# Nanobody mutations at the interface with a bacterial KaiB domain-containing protein

The target is a KaiB domain-containing protein from Bacteria: MNEPSSTTGFEAALRDRAQQAYVLRLYVVGLTPASQRAIMRLREICEQHLAGRYQLEVIDIHLQPELAAEADIIATPTLLRLLPEPVVRIVGDLADNHRVLVGLDLRPDE

Starting nanobody (VHH), numbered sequentially rather than by an antibody scheme: QVQLQESGGGLVQPGGSLRLSCAASGTRVRYSALGWYRQAPGKERELVASILTNGDTAYAESVEGRFTISRDNVKNTLYLQMNSLKPEDTAMYYCRDILHGSWGQGTQVTVSS

Modelled complex:
């Protein structure tokens, strides 16, 4: 049974990290099944580790190529962590949760 | 080269309003990621507000409901409308192009009777 409940000890621990806002962009080409799996996996990681303190924008470079050009995106998928500093680029296969967690400066049990 | 210049700071009484502006060059505010930060004396610099390319905004809890971030893509300018100002809002305010890692020089906001 939950002790303390999700409203007490767990939320207090998350508030220590709630001062750190994450701003993320994920660049993909098309909403293919592979892209959708990457998006879903990233959202799961964000909800597990960053609930309530992240913004994620998914950009389809086929539809909005100027956004990719502004960020100098040369391969997809690419995940940008714009905040917190410094900017981090995670290029290529995002199926490896470890690469994503390391790139977001997150630990598996946090 | 991205350059950002803030303006609009000043001295205002509690409950007053100010509008900060950040003129950008070397980047298009429409396609970048932008935010306002502030640094009060003795405190760390903190994110106050950000705006995504689709227009979605986010705010620090301490300013939500009182501050509004916006942008003008024609003038290539980012704004922060600050209403119901409190002494706790006293800080140097900075515009940031988060995508390119550039900062403005800051504009001072002082809320004092």

All structures and binding effects here are computational estimates that experiments would have to confirm.

## The target's E57 strand, E85 loop and helix

Round 1 combines L52Y in CDR2 with R96Y in CDR3, and the pair is predicted to be strongly deleterious. In the starting design, binder L52 lies against target Q55 and E57, while R96 forms a salt bridge with target E85. Tyrosine adds bulk at 52 and removes the charge at 96, but the variant has no reliable modelled pose, and either mutation could be responsible. The starting design remains the parent, the best design so far.

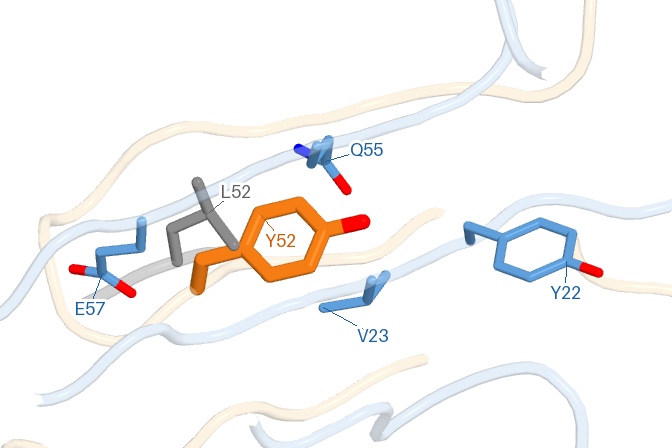
L52Y is overlaid on the parent's pose near target Y22, V23, Q55 and E57, with the old side chain gray, the new one orange and target residues blue. Dashes in these pictures mark polar contacts in a single prediction; some don't hold up in repeat predictions, and the text doesn't count them.

Round 2 makes Y31L in CDR1, which is expected to enhance affinity. Leucine covers the same helical patch as tyrosine, target E66, L67 and E70, and neighbouring binder R30 gains a salt bridge to E66. The smaller side chain may preserve the hydrophobic contact while letting the loop settle closer. This variant becomes the parent.

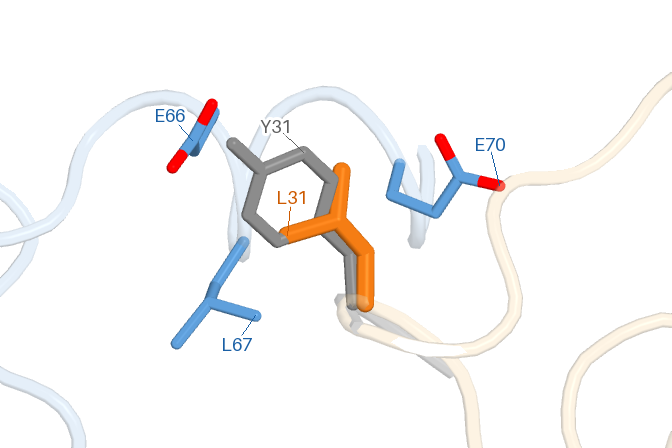
Y31L is shown with target E66, L67 and E70.

Round 3 shrinks the same residue with L31S, and predicted affinity falls sharply. No dependable pose emerges. Serine is probably too short and polar to replace leucine against target L67 and the flanking glutamates, so L31 stays.

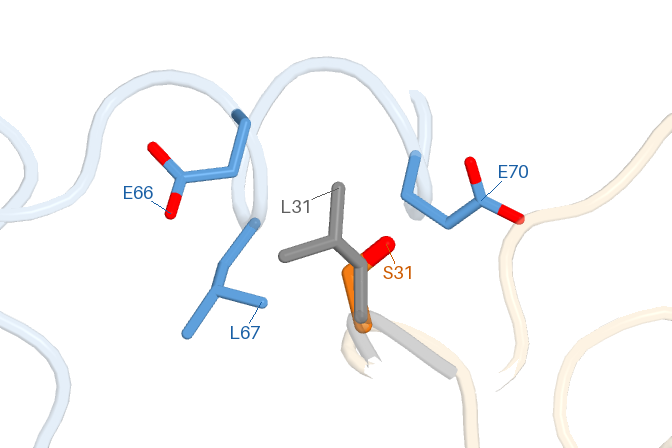
L31S is shown beside target E66, L67 and E70.

In round 4, R96N is predicted to be deleterious. The salt bridge to target E85 disappears, and the shorter, neutral asparagine finds no lasting partner. Binder H100 gains a hydrogen bond to target E70, apparently too little to compensate. The parent keeps R96.

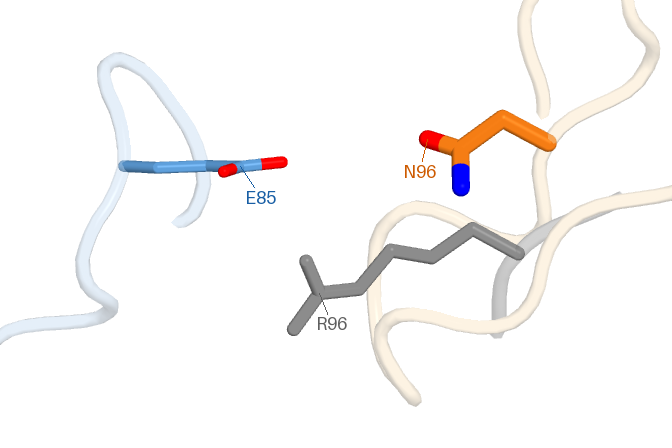
R96N is shown with target E85.

## The target's strands and the CDR1 contact

Round 5 pairs A58K in CDR2 with I98L in CDR3, and together they are expected to enhance affinity greatly. Where A58 only grazes target Q55, lysine lies along R53 and Q55 and hydrogen-bonds to the target's G52 backbone. L98 keeps isoleucine's contacts with target L82 and L83 and adds V23. Hydrogen bonds also appear from the binder's L31 backbone to target R25 and from binder S50 to Q55. Better reach at either position could explain the gain, and both mutations enter the parent.

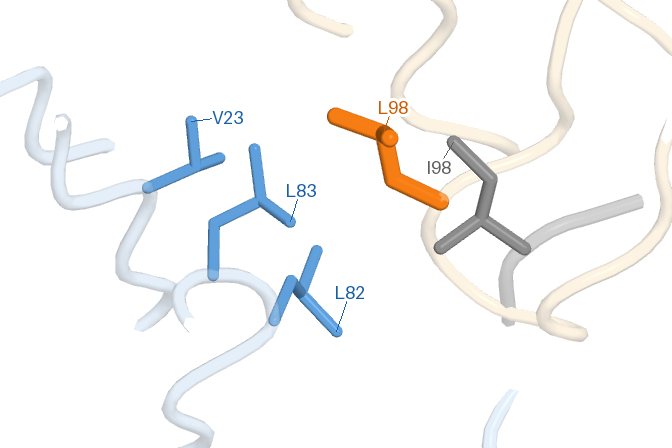
I98L is shown among target V23, L82 and L83.

Round 6 tries T53S in CDR2, which is predicted to be beneficial. Serine retains threonine's backbone and side-chain hydrogen bonds to target E57, but gives up a hydrogen bond to R25 and contact with L67. Those losses do not explain an improvement, though removing the methyl group may relieve crowding. S53 is carried forward.

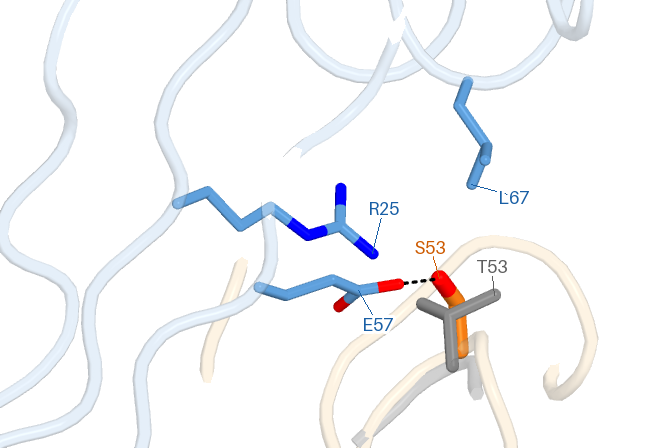
T53S is shown with target R25, E57 and L67.

S53N, in round 7, is expected to reduce affinity. Asparagine preserves the hydrogen bonds to target E57 and also presses against E57 and L67. Like threonine, it touches L67 and does less well than serine, which suggests that extra bulk is unwelcome here. S53 stays.

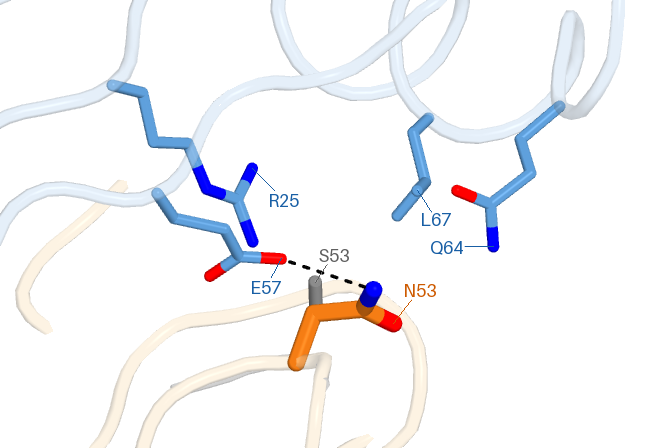
S53N is shown near target R25, E57, Q64 and L67.

Round 8 swaps leucine for its isomer with L31I, a mutation predicted to be strongly deleterious. L31 covers target E66, L67 and E70 and bonds to R25 through its backbone, whereas isoleucine only brushes E70. Binder S32 picks up hydrogen bonds to R25 and E70, but the binder loses its T27 hydrogen bond to E70, its R30 salt bridge to E66 and its L98 contact with V23. Branching next to the backbone may reposition CDR1, so hydrophobicity alone seems insufficient. The parent is unchanged.

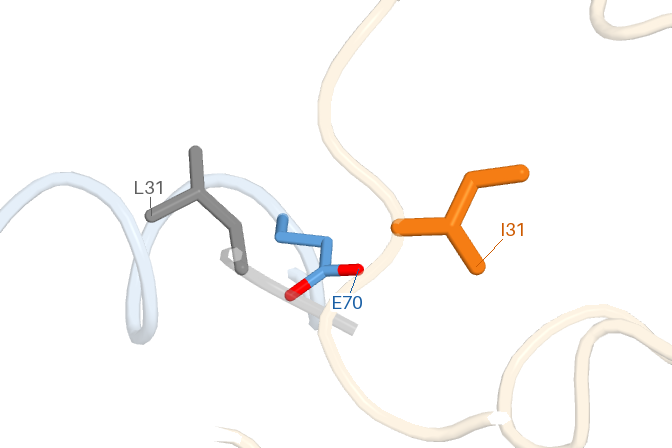
L31I is shown at target E70, with the old binder overlaid on the new pose.

For round 9, N54S in CDR2 is predicted to be neutral. Serine loses asparagine's side-chain contact with target E57 but keeps the backbone hydrogen bond, and binder D56 gains a hydrogen bond to target Q55. The backbone may be what counts at this position. With no clear gain, N54 stays.

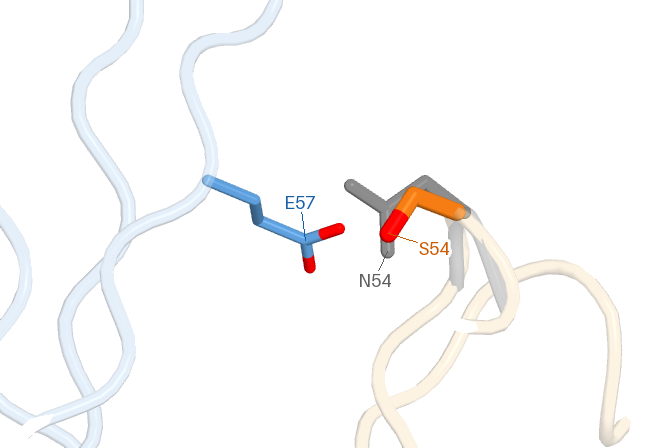
N54S is shown beside target E57.

Round 10 applies K58A and L98I, restoring both starting residues, and is expected to reduce affinity. Alanine touches target Q55 but cannot reach G52 or R53. Isoleucine trades target V23 for L82 while keeping L83, and binder L99 also meets L82. This supports keeping K58 and L98 in the parent, without separating their contributions.

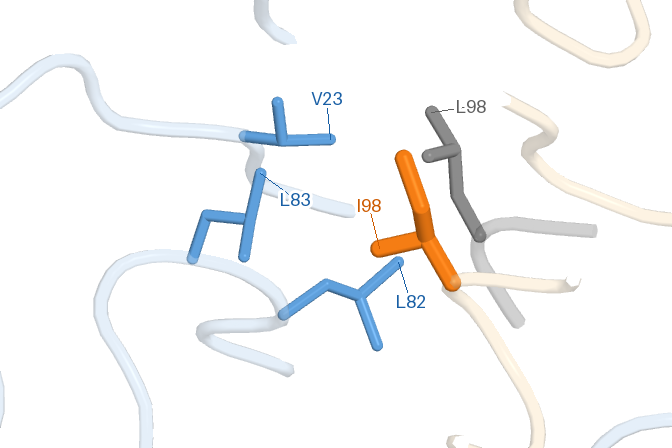
L98I is shown with target V23, L82 and L83.

## CDR3 at the helix and CDR2 along the strand

Round 11 introduces L99F in CDR3, with a large predicted loss of affinity. Phenylalanine keeps leucine's contacts with target E70 and A71 and extends to L80, while binder K58 gains contact with target Y54. However, binder T27, L31 and H100 all lose their interactions with E70. The ring plausibly pushes its neighbours away from the helix. L99 is retained.

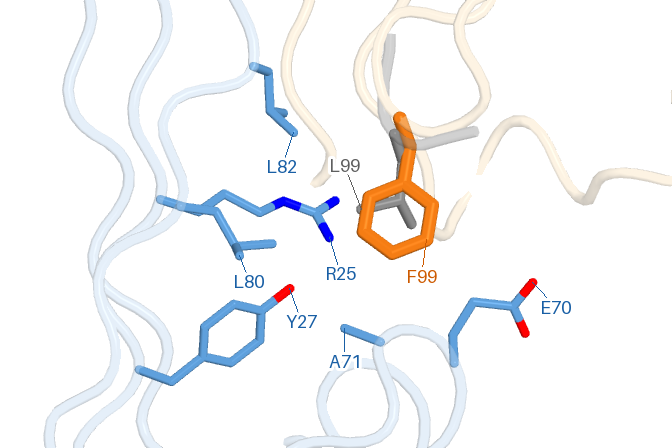
L99F is shown among target R25, Y27, E70, A71, L80 and L82.

In round 12, N54Y is expected to leave affinity about the same. Tyrosine preserves asparagine's backbone hydrogen bond and contact with target E57, and spreads onto I59, Q64 and L67. Binder D56 again bonds to target Q55. Since serine and tyrosine both match asparagine, side-chain size seems to matter little here. The parent keeps N54.

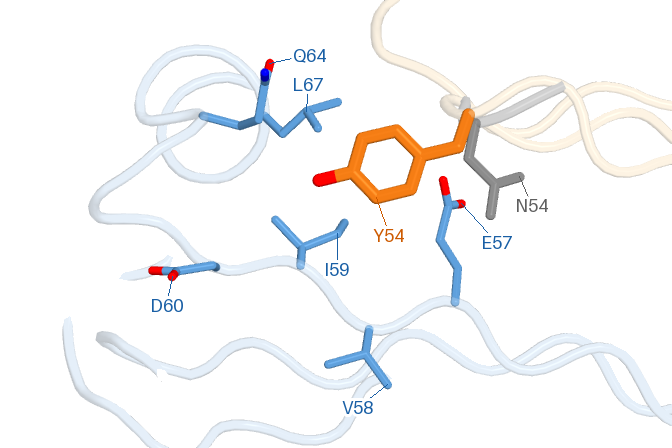
N54Y is shown with target E57, V58, I59, D60, Q64 and L67.

Round 13 combines L98I and L99F, which are predicted to be strongly deleterious. I98 holds target L83 but loses V23, and F99 adds target R25 and L82 to E70 and A71. Binder T27 and L31 again let go of E70, and R96 no longer nestles against E85. L99F alone has a large predicted cost, so it could account for this result, and L98I does not rescue it. Neither is kept.

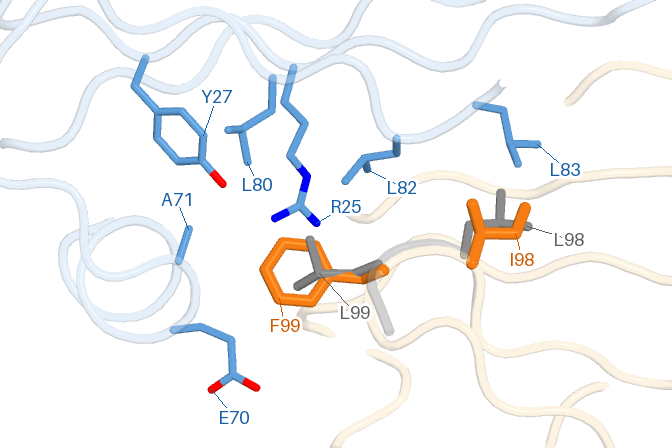
L99F and L98I are shown with target R25, Y27, E70, A71, L80, L82 and L83.

Round 14 exchanges two CDR2 residues through L52N and N54L, and affinity is expected to drop steeply. Both still touch target E57, but position 52 loses Q55, and the backbones of binder residues 53 and 54 no longer hydrogen-bond to E57. Binder K58 also leaves target R53. CDR2 appears to slip along the strand, though the cause cannot be pinned on one mutation. The parent stands.

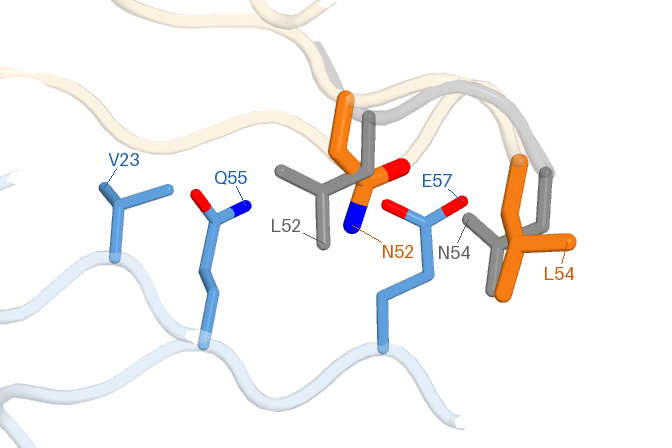
L52N and N54L are shown near target V23, Q55 and E57.

Round 15 tests K58L, and the predicted effect is strongly deleterious. Leucine still meets target Q55 but loses R53 and cannot make lysine's hydrogen bond to the G52 backbone. A new backbone hydrogen bond from binder D56 to Q55 does not make up for it. Lysine's length and terminal amine probably both matter, and K58 stays.

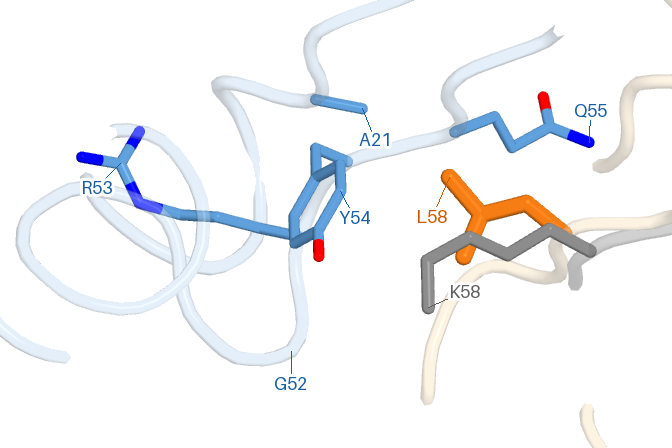
K58L is shown with target A21, G52, R53, Y54 and Q55.

## Around target E70, R25 and the hydrophobic strand residues

Round 16 makes T27S and S32Y in CDR1, together expected to reduce affinity substantially. Position 27 loses its hydrogen bond to target E70, although serine still has a hydroxyl. Position 32 goes from skimming target R25 to resting on E70, and binder L99 gains target L82. The lost bond or the ring's bulk could be responsible, and both mutations are dropped.

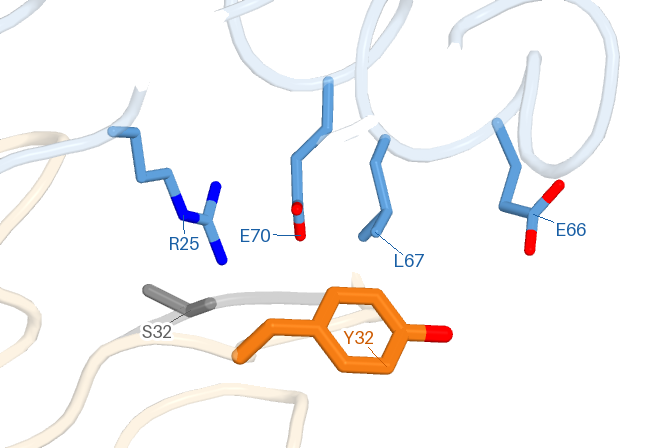
S32Y is shown near target R25, E66, L67 and E70.

In round 17, S53I is predicted to be highly deleterious. Isoleucine keeps the backbone hydrogen bond to target E57 and leans on R25 and L67, but has no hydroxyl for serine's other bond to E57. Binder S32, Y37 and L52 gain contacts with target R25, E85 and V23, respectively, while the hydrogen bonds from binder L31, S50 and K58 vanish. This fits a tight, polar site at 53, where the parent keeps serine.

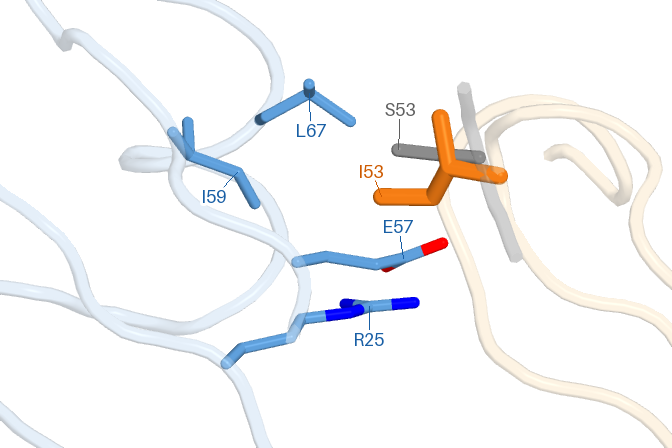
S53I is shown with target R25, E57, I59 and L67.

Round 18 pairs D56N in CDR2 with L98R, and a large loss of affinity is expected. Position 56 has only marginal contact with target Q55 either way. R98 keeps target L83 and bonds to the L82 backbone but loses V23. Binder R28, S32 and A33 gain contacts, while the L31 and S50 hydrogen bonds and N54's side-chain contact with target E57 are lost. A charge on this hydrophobic patch is the likelier cause, though it is not tested alone. The parent is unchanged.

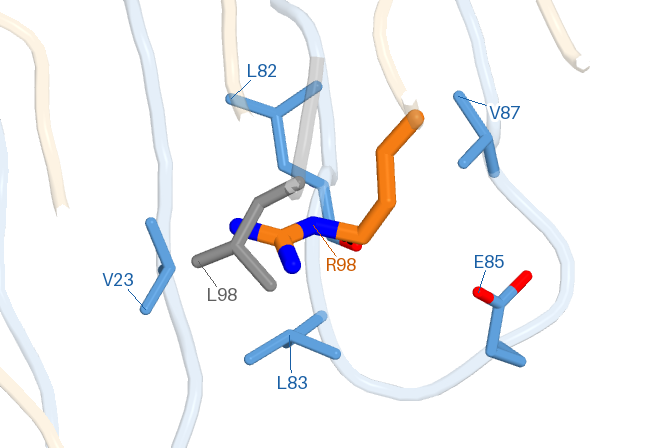
L98R is shown among target V23, L82, L83, E85 and V87.

Round 19 brings L99N, also predicted to be strongly deleterious. Asparagine leaves target E70 and A71 and makes only glancing contact with R25 and L82. As with L99F, binder T27 and H100 lose their hold on E70. With both a larger and a more polar residue faring poorly, leucine's size and hydrophobicity seem to suit this site, and it stays.

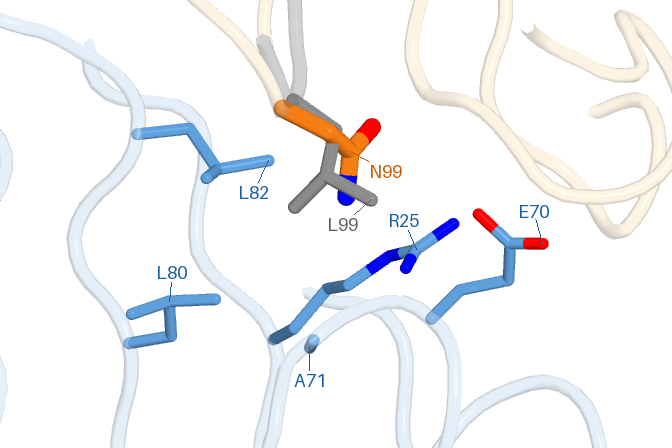
L99N is shown near target R25, E70, A71, L80 and L82.

## What this target wants from a binder

The best design overall is the round 6 variant, carrying Y31L, T53S, A58K and I98L. It has a confidently modelled interface and is predicted to bind much better than the starting nanobody.

Its sequence is: QVQLQESGGGLVQPGGSLRLSCAASGTRVRLSALGWYRQAPGKERELVASILSNGDTKYAESVEGRFTISRDNVKNTLYLQMNSLKPEDTAMYYCRDLLHGSWGQGTQVTVSS

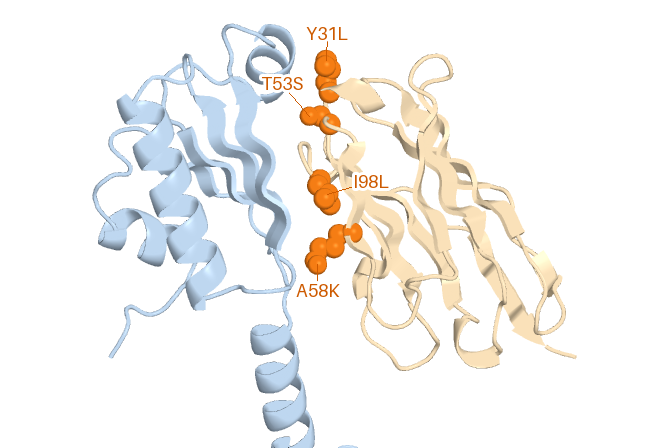
The whole final complex shows the target in pale blue, the binder in pale orange and side chains that differ from the start as orange spheres.

On the target's helix, from E66 to A71, the predictions favor leucines at binder positions 31 and 99, supported by T27 and H100 at E70 and by R30's salt bridge to E66. Along the target's Q55 and E57 strand, they favor a small hydroxyl side chain at binder position 53, with S50, L52 and the backbone of 54 keeping their contacts. The side chain at 54 can be as small as serine or as large as tyrosine.

Long, positive side chains are favored at binder positions 58, reaching the target's G52 backbone, and 96, pairing with target E85. Leucine at 98 appears to suit target V23 and L83, although it is only changed alongside other mutations.

The predictions argue against serine or isoleucine at 31, anything bulkier than serine at 53, aromatic or polar replacements at 99, and removing the charge at 58 or 96. Added contacts are a poor guide here, especially when they come at the expense of those around target E70.